Side chains at the interface of a minibinder and a polyprenyl synthetase

A phenylalanine stood at the centre of this site, on a target helix that also carried a glutamine and a pair of aspartates. The target was a polyprenyl synthetase family protein from an Acidobacteriota bacterium, possibly a single domain of it, and the binder was a design of 67 residues in three helices. The structures and every rise or fall in binding were computed, and none was checked by measurement.

The target sequence: MFGGSAEIGSLLGATTDEQRAALRDYGFNLGVAFQLVDDLLDFTADQATLGKPVGQDLREGKVTLALIHLLGREAADGRARAIARVAVETGEIGMSDWRELGVLLREHRATDYAYDKAVEHAAAARNCLAAFSPSVERDALLALPDYVLARDR

The starting binder: MSLFEEFIEAYKKYSKDAEETARKLAALARRAESLSIKKFKELVDKIIRESYKKFKKAIEKFLKKIA

This is the structural model for those sequences.
């Protein structure tokens, strides 16, 4: 009746629609968690320690979930929109405007909201692996969401 | 639909890249014992960032509307 071990073959040979969907959902959720943590590092980095300019994502026109959350809670003519618009239009943001944006993000708990979403998606990624038999690969993939959430760089 | 849900829906249209990312991570895990911890983390980060680059243009229009 059954069989042999299915460890490596089951995960790496995932060919059923259910198994392929589980891998897609794992990769999707892990990527979202990774992206959300990466975006948050832009706001929490010690500039002197990292030696790079602040607000790189915003200056490149990348609007992060924390900023989206803040803008959804702010009045239409609010200060965060004004700062973000100028940064995107000019490719520049001054230290004073960057610090002011940081205060607004904290006041509205936007960075906490984004990190909580990263935790939610990390947990979802772990849950996707229930579709596969135990293996060395599965154990490694189960550990990656925790690595993603703990990244400081 | 919330702004977060709209962001996630835009990301989902690249589900093939997400599956490929997971398969690359699984293949890397099979080799993990032959790698230092530092090298393993570097390769994990590289694989995930490649997926991010592929999504950038697809969601650019959506994200810039909010700014």
């Amino acid at each position: 009746m059954f069989g042999g071990s299915a460890e490596i073959g089951s995960l790496l040979g995932a060919t059923t629609d259910e198994q392929r969907a589980a891998l897609r959902d794992y990769g999707f959720n892990l990527g979202v968690a990774f992206q959300l943590v990466d975006d948050l590092l832009d706001f929490t980095a010690d500039q002197a320690t990292l030696g790079k300019p602040v607000g790189q994502d915003l200056r490149e026109g990348k609007v992060t979930l924390a900023l989206i959350h803040l803008l959804g809670r702010e009045a239409a003519d609010g200060r965060a929109r004004a700062i973000a618009r100028v940064a995107v239009e000019t490719g520049e943001i001054g230290m004073s405007d960057w610090r002011e944006l940081g205060v607004l993000l904290r006041e509205h708990r936007a960075t906490d909201y984004a990190y909580d979403k990263a935790v939610e998606h990390a947990a979802a990624a772990r849950n996707c692996l229930a579709a596969f038999s135990p293996s060395v690969e599965r154990d490694a993939l189960l550990a990656l969401p925790d690595y993603v959430l703990a990244r400081d760089r | 639909m919330s702004l977060f849900e709209e962001f996630i829906e835009a990301y989902k249209k690249y589900s093939k890249d997400a599956e490929e990312t997971a398969r690359k991570l699984a293949a890397l895990a099979r080799r993990a014992e032959s790698l230092s911890i530092k090298k393993f983390k570097e390769l994990v980060d590289k694989i995930i960032r490649e997926s991010y680059k592929k999504f950038k243009k697809a969601i650019e229009k959506f994200l810039k509307k909010i700014a």

In the starting model, the binder's first helix lay against target Phe28, Val32 and Leu65. Its second ran past Arg20, Leu23 and Leu144, and its third covered that central phenylalanine, Phe34, together with Tyr147. Each mutant carried one substitution in the binder and was compared with the reference, meaning the best design up to that point.

(1) A29P put a proline into the binder's second helix, where Ala29 had only grazed target Val136, Glu137 and Ala140. The mutant was a poorer predicted binder, and the starting design remained the reference. No reliable pose emerged for the complex. Proline lacks the backbone NH that a helix uses for hydrogen bonding, so the cost probably came from disturbing the helix.

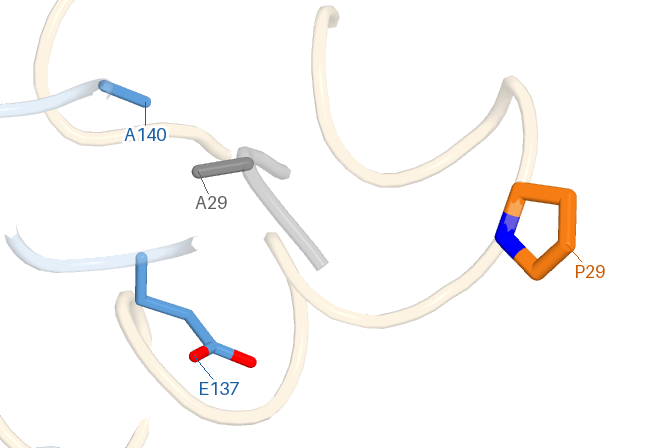
A29P laid onto the reference pose near target Glu137 and Ala140, with the old side chain gray, the new one orange and target residues blue. Throughout, dashed lines are the polar contacts of just the one model drawn; the text counts only contacts that most of the models share.

(2) On the same helix, L25H replaced a leucine that rested against target Leu144. The modelled interaction got weaker, and the substitution was dropped. The histidine could not be placed with confidence, but a polar ring would plausibly be a poor partner for a leucine: burying its nitrogens costs energy unless they find hydrogen bonds.

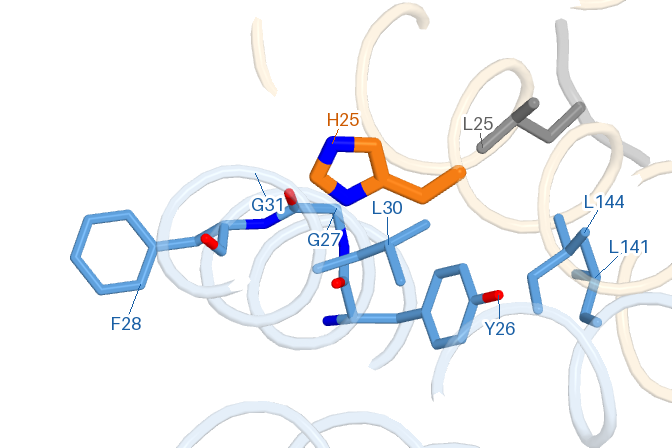
L25H overlaid on the reference pose, among target residues including Leu30, Leu141 and Leu144.

(3) R49L moved to the third helix. Binder Arg49 lay on target Phe34 and formed a salt bridge with Asp38, although it also came close to the like charge of Arg151. The substitution was predicted to diminish binding and was not kept. The mutant's pose was uncertain. Leucine would remove the repulsion and the salt bridge together, and the result suggested that the bridge was worth more.

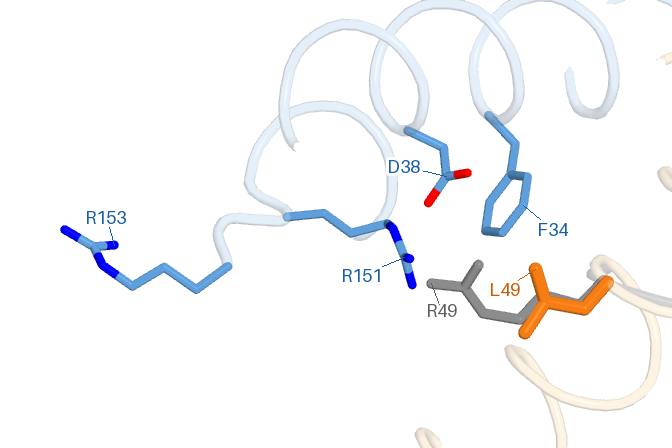
R49L with target Phe34, Asp38, Arg151 and Arg153.

(4) A22M lengthened a second-helix alanine that sat against target Leu23 and Tyr26. This gave a poorer predicted binder, so the reference stood. There was no dependable model of the new contacts. Methionine suits a nonpolar surface chemically, but where a methyl group already reaches the target, a long side chain may simply hold the helices apart.

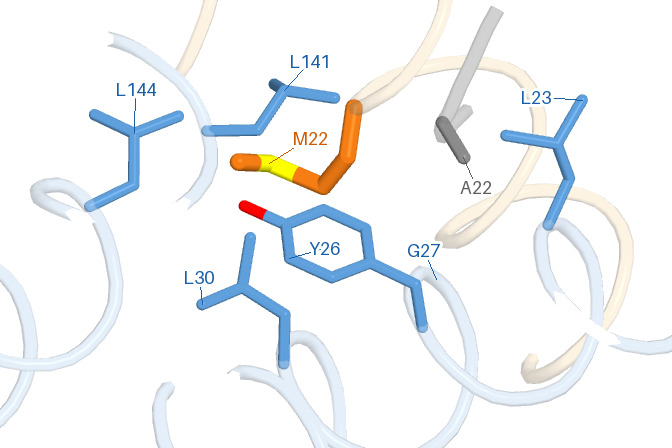
A22M superimposed on the reference pose, with target Leu23, Tyr26 and their neighbours.

(5) A18G removed the methyl group of binder Ala18, which pressed on target Gly27 and Phe28 from the second helix. The modelled interaction got much stronger, and this mutant became the reference. Gly18 only brushed target Leu23, Arg24, Gly27 and Phe28. Elsewhere, binder Leu3 gained contact with target Gly72, Phe4 with Leu36, and Phe55 with Gln35, while binder Tyr11 lost Val32 and Leu63 lost Val63. Glycine usually destabilizes a helix, but here the missing methyl may have let the binder settle into a better fit across the site.

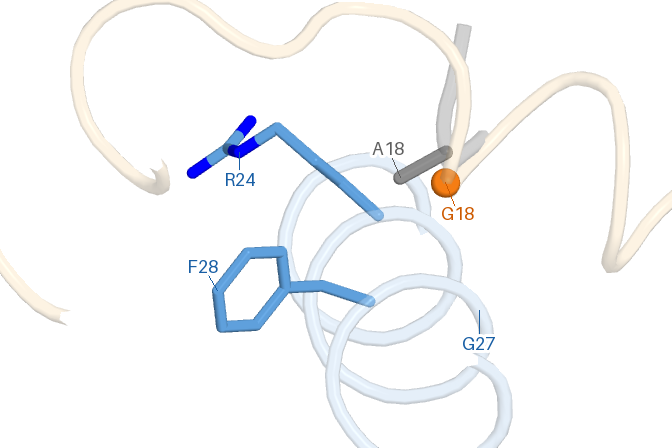
A18G facing target Arg24, Gly27 and Phe28.

(6) K24W, made with Gly18 now in place, changed a second-helix lysine that had no consistent contact with the target. The mutant was a far poorer predicted binder and was set aside. It had no trustworthy pose, and the contacts did not explain the loss. One possibility was that a large nonpolar ring in place of a charge disturbed how the binder folded or docked.

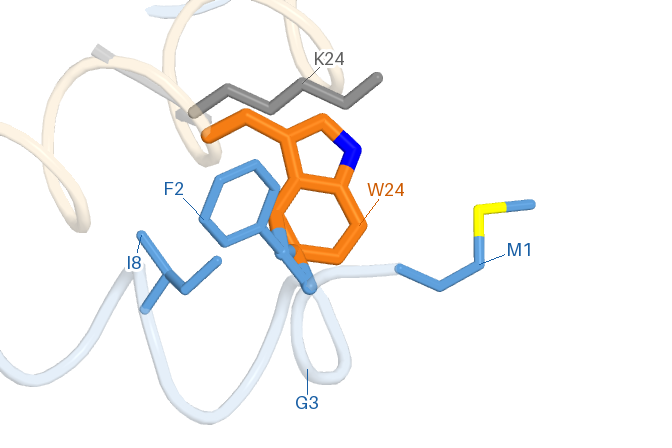
K24W with target Met1, Phe2, Gly3 and Ile8.

(7) Y52K exchanged a third-helix tyrosine, which leaned on target Gln35, for a lysine. It was predicted to diminish binding sharply, leaving the reference unchanged. The model gave no firm placement for the mutant. A positive charge might seem attractive near target Asp38 and Asp39, but a thin, flexible chain probably could not replace the broad face of the ring.

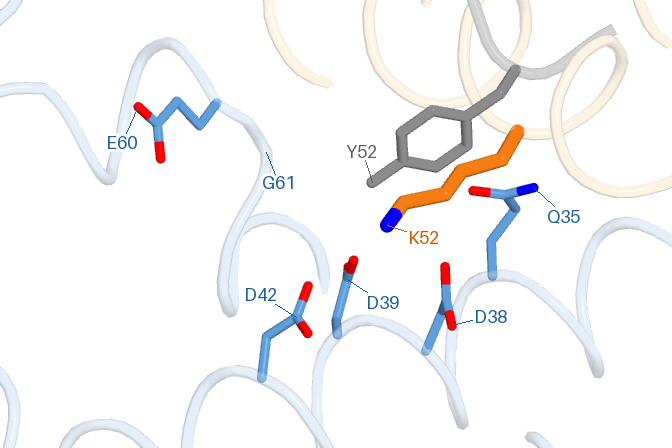
Y52K laid onto the reference pose beside target Gln35, Asp38 and Asp39.

(8) E19M took the charge off binder Glu19, which lay along target Arg20 and Arg24 from the second helix and formed a salt bridge with Arg20. The modelled interaction became much weaker, and the glutamate stayed. The complex was no longer confidently predicted. Methionine has similar reach, so the likely loss was the negative charge facing these arginines.

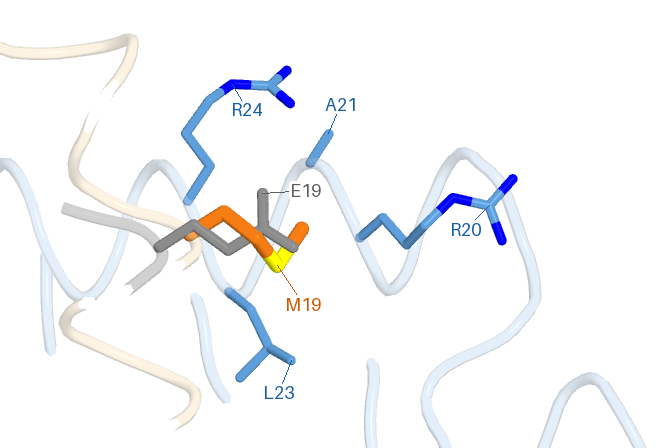
E19M near target Arg20, Leu23 and Arg24.

(9) I48D placed an aspartate in the third helix, where Ile48 had nestled against target Leu30 and Phe34. The result was a much poorer predicted binder, which was discarded. No convincing pose was found. A carboxylate on this nonpolar patch would have to shed water with little in return, and aspartate also favours helices less than isoleucine does.

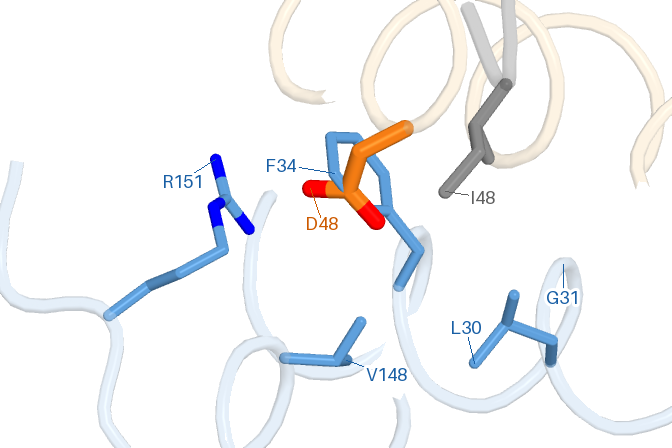
I48D overlaid on the reference pose, with target Leu30, Phe34 and nearby residues.

(10) R30V shortened binder Arg30, on the second helix. In the reference, this arginine touched target Leu11 and Glu137 and paired its charge with the glutamate. The substitution was predicted to diminish binding greatly and was not carried forward. Its contacts could not be established, but valine has neither the length nor the charge for that salt bridge, which probably accounted for much of the loss.

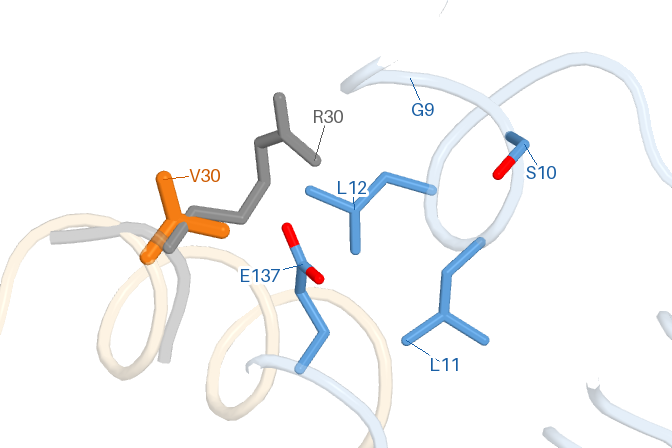
R30V with target Leu11, Leu12 and Glu137.

(11) Y52D returned to the binder tyrosine that lay on target Gln35, this time with a short acidic side chain. Again the modelled interaction got far weaker, and Tyr52 was retained. The pose was unreliable. Repulsion from the target's aspartates may have contributed, but since lysine had also fared badly, loss of the ring was the simpler explanation for both.

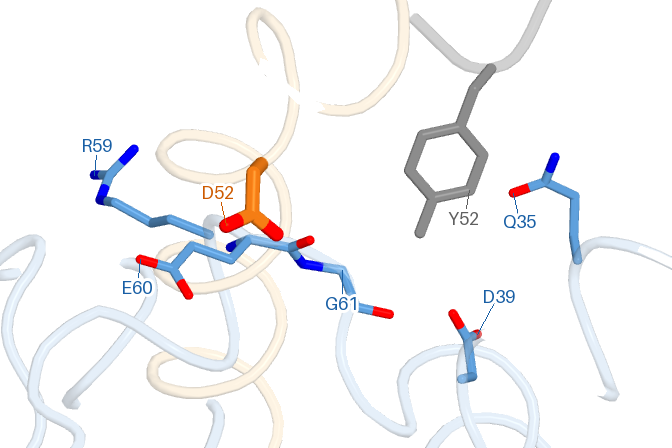
Y52D superimposed on the reference pose near target Gln35, Asp39 and Glu60.

(12) A29Q put a glutamine at the second-helix alanine that skimmed target Val136, Glu137 and Ala140. This mutant was a far poorer predicted binder, and the reference held. It yielded no confident complex. Glutamine is comfortable in helices, so backbone disruption could not easily explain both this result and the proline one. The position may have had room only for a small side chain.

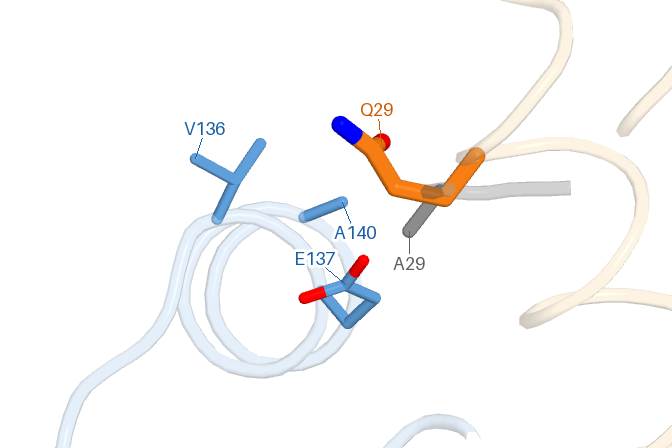
A29Q beside target Val136, Glu137 and Ala140.

(13) K56L replaced a third-helix lysine that lay against target Glu60 and donated a hydrogen bond to its backbone. A large drop in binding was predicted, so the lysine stayed. Where the leucine would sit remained unclear. It could not make that hydrogen bond, and it presumably suited this polar, acidic stretch of the target less well.

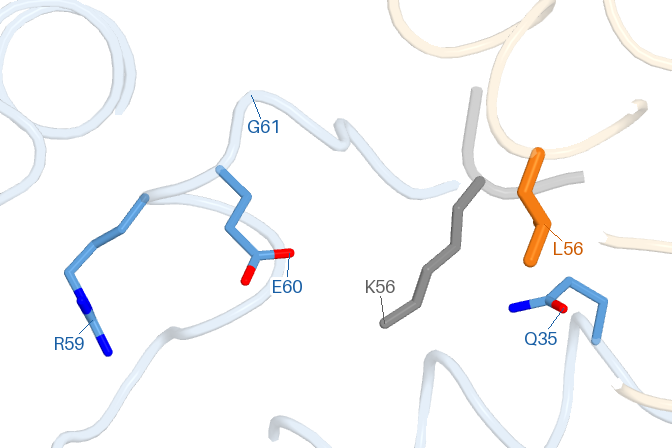
K56L with target Gln35, Arg59, Glu60 and Gly61.

(14) Y52H offered a smaller aromatic ring in place of the binder tyrosine resting on target Gln35. The modelled interaction got much weaker, and the mutant was not adopted. His52 nevertheless kept the packing on Gln35 and added a hydrogen bond to it. Binder Tyr11 regained target Val32, but Leu3 lost Gly72, and Phe4 lost Leu36 and Tyr113. Taken with lysine and aspartate, this suggested that tyrosine's larger ring helped to seat the whole binder, and that a new local hydrogen bond could not make up for it.

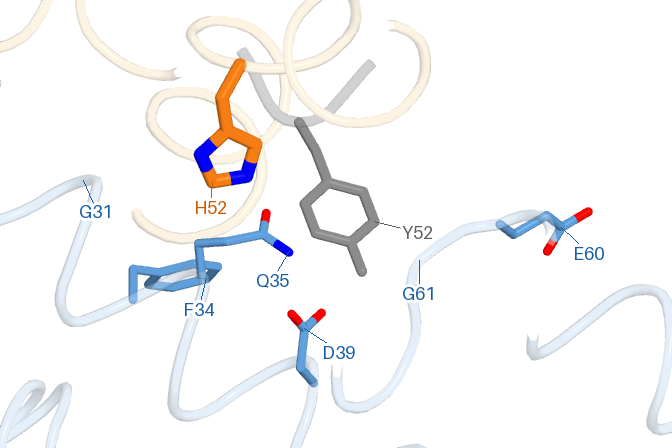
Y52H among target residues including Phe34, Gln35 and Asp39.

(15) F7Y added a hydroxyl to binder Phe7, which contacted target Leu65 and Ile68 from the first helix. It was predicted to boost binding, and the mutant, carrying both Gly18 and Tyr7, became the reference. Tyr7 lay against target Thr64 and Ile68 and hydrogen bonded to Gln35. Binder Tyr11 gained packing on target Val32 and hydrogen bonds to the backbone of Gly31 and Val32, although Leu3 lost Gly72 and Phe4 lost Leu36 and Tyr113. Those same losses had accompanied Y52H, so they alone did not decide an outcome. The benefit probably came from keeping a full-sized ring while adding polar anchors.

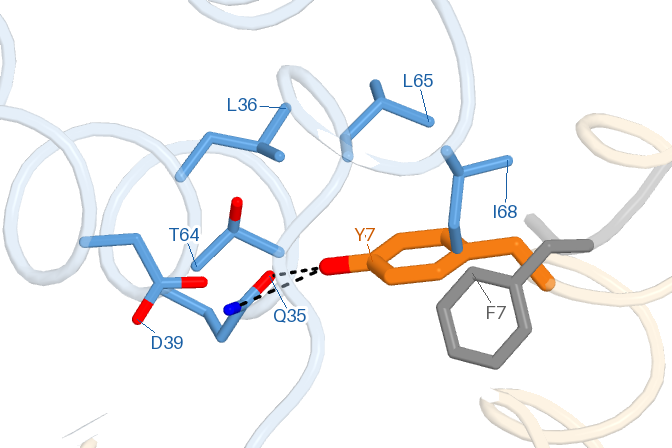
F7Y with target Gln35, Thr64, Leu65 and Ile68.

(16) F55L trimmed the third-helix phenylalanine that also lay on target Gln35. The mutant was a much poorer predicted binder, and Phe55 was kept. Leu55 made no lasting contact with the target. Binder Tyr7 lost its hydrogen bond to Gln35, and Tyr52 lost both its packing on target Phe34 and its hydrogen bond to Asp38. New contacts from Tyr52 to target Gly31 and from binder Ala22 to Tyr26 did not compensate. The phenyl ring seemed to have held the neighbouring tyrosines in useful positions.

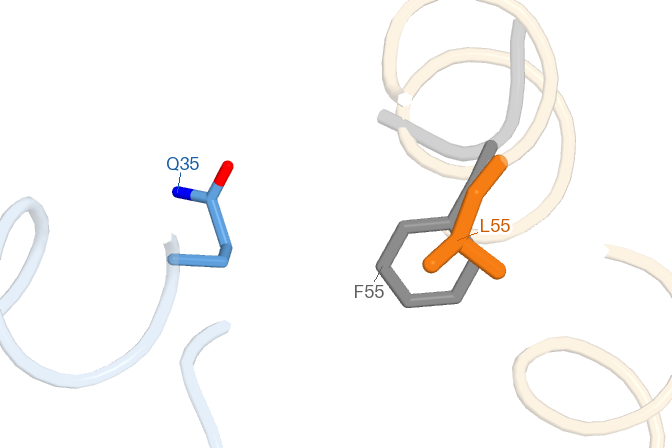
F55L next to target Gln35.

(17) A22Q introduced a glutamine at the second-helix alanine that touched target Leu23. The substitution was predicted to diminish binding severely and was rejected. No secure pose was obtained. Since nonpolar methionine had also lost ground here, size was the more likely problem than polarity.

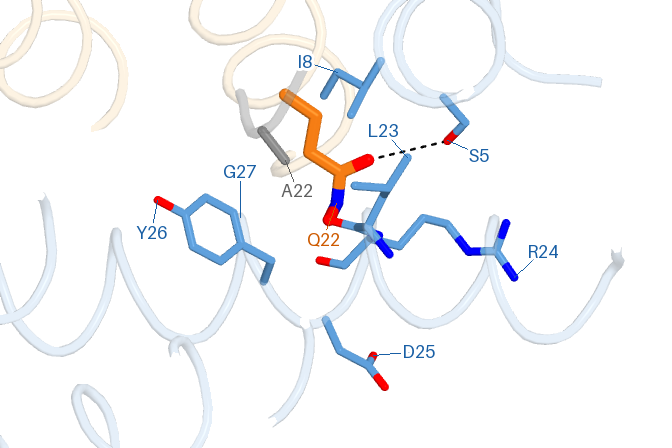
A22Q with target residues including Leu23, Tyr26 and Gly27.

The best design overall was therefore A18G+F7Y, a far better predicted binder than the starting design, with a confidently modelled interface.

Its sequence: MSLFEEYIEAYKKYSKDGEETARKLAALARRAESLSIKKFKELVDKIIRESYKKFKKAIEKFLKKIA

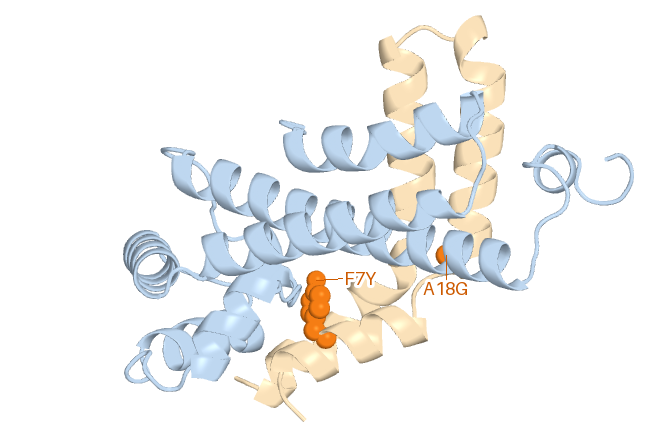
The final complex, with the target pale blue, the binder pale orange and the side chains that differ from the start as orange spheres.

What the predictions favoured was, first, a cluster of large aromatic rings around target Gln35. Binder Tyr7 hydrogen bonded to that glutamine, Phe55 lay on it, and Tyr52 spanned it and Phe34 while bonding to Asp38. Nearby, binder Tyr11 bonded to the target backbone. Smaller or charged replacements at 52, and leucine at 55, were strongly disfavoured.

Along the second helix, the models preferred very small side chains: glycine at binder position 18, opposite target Gly27 and Phe28, and alanine at 22 and 29. They favoured nonpolar residues at 25 and 48, where leucine and isoleucine met target Leu144, Leu30 and Phe34. The end of the third helix added packing on target Val63, Leu67 and Val88, but no mutant tested it.

Around these surfaces, the predictions favoured matching charges: binder Glu19 near target Arg20 and Arg24, Arg30 against Glu137, Arg49 against Asp38, and Lys56, which in the final model paired with Asp39. They argued against making these residues nonpolar, putting polar groups on the nonpolar patches, enlarging the small positions, introducing proline at 29, or placing tryptophan at 24, even though the lysine there made no regular contact.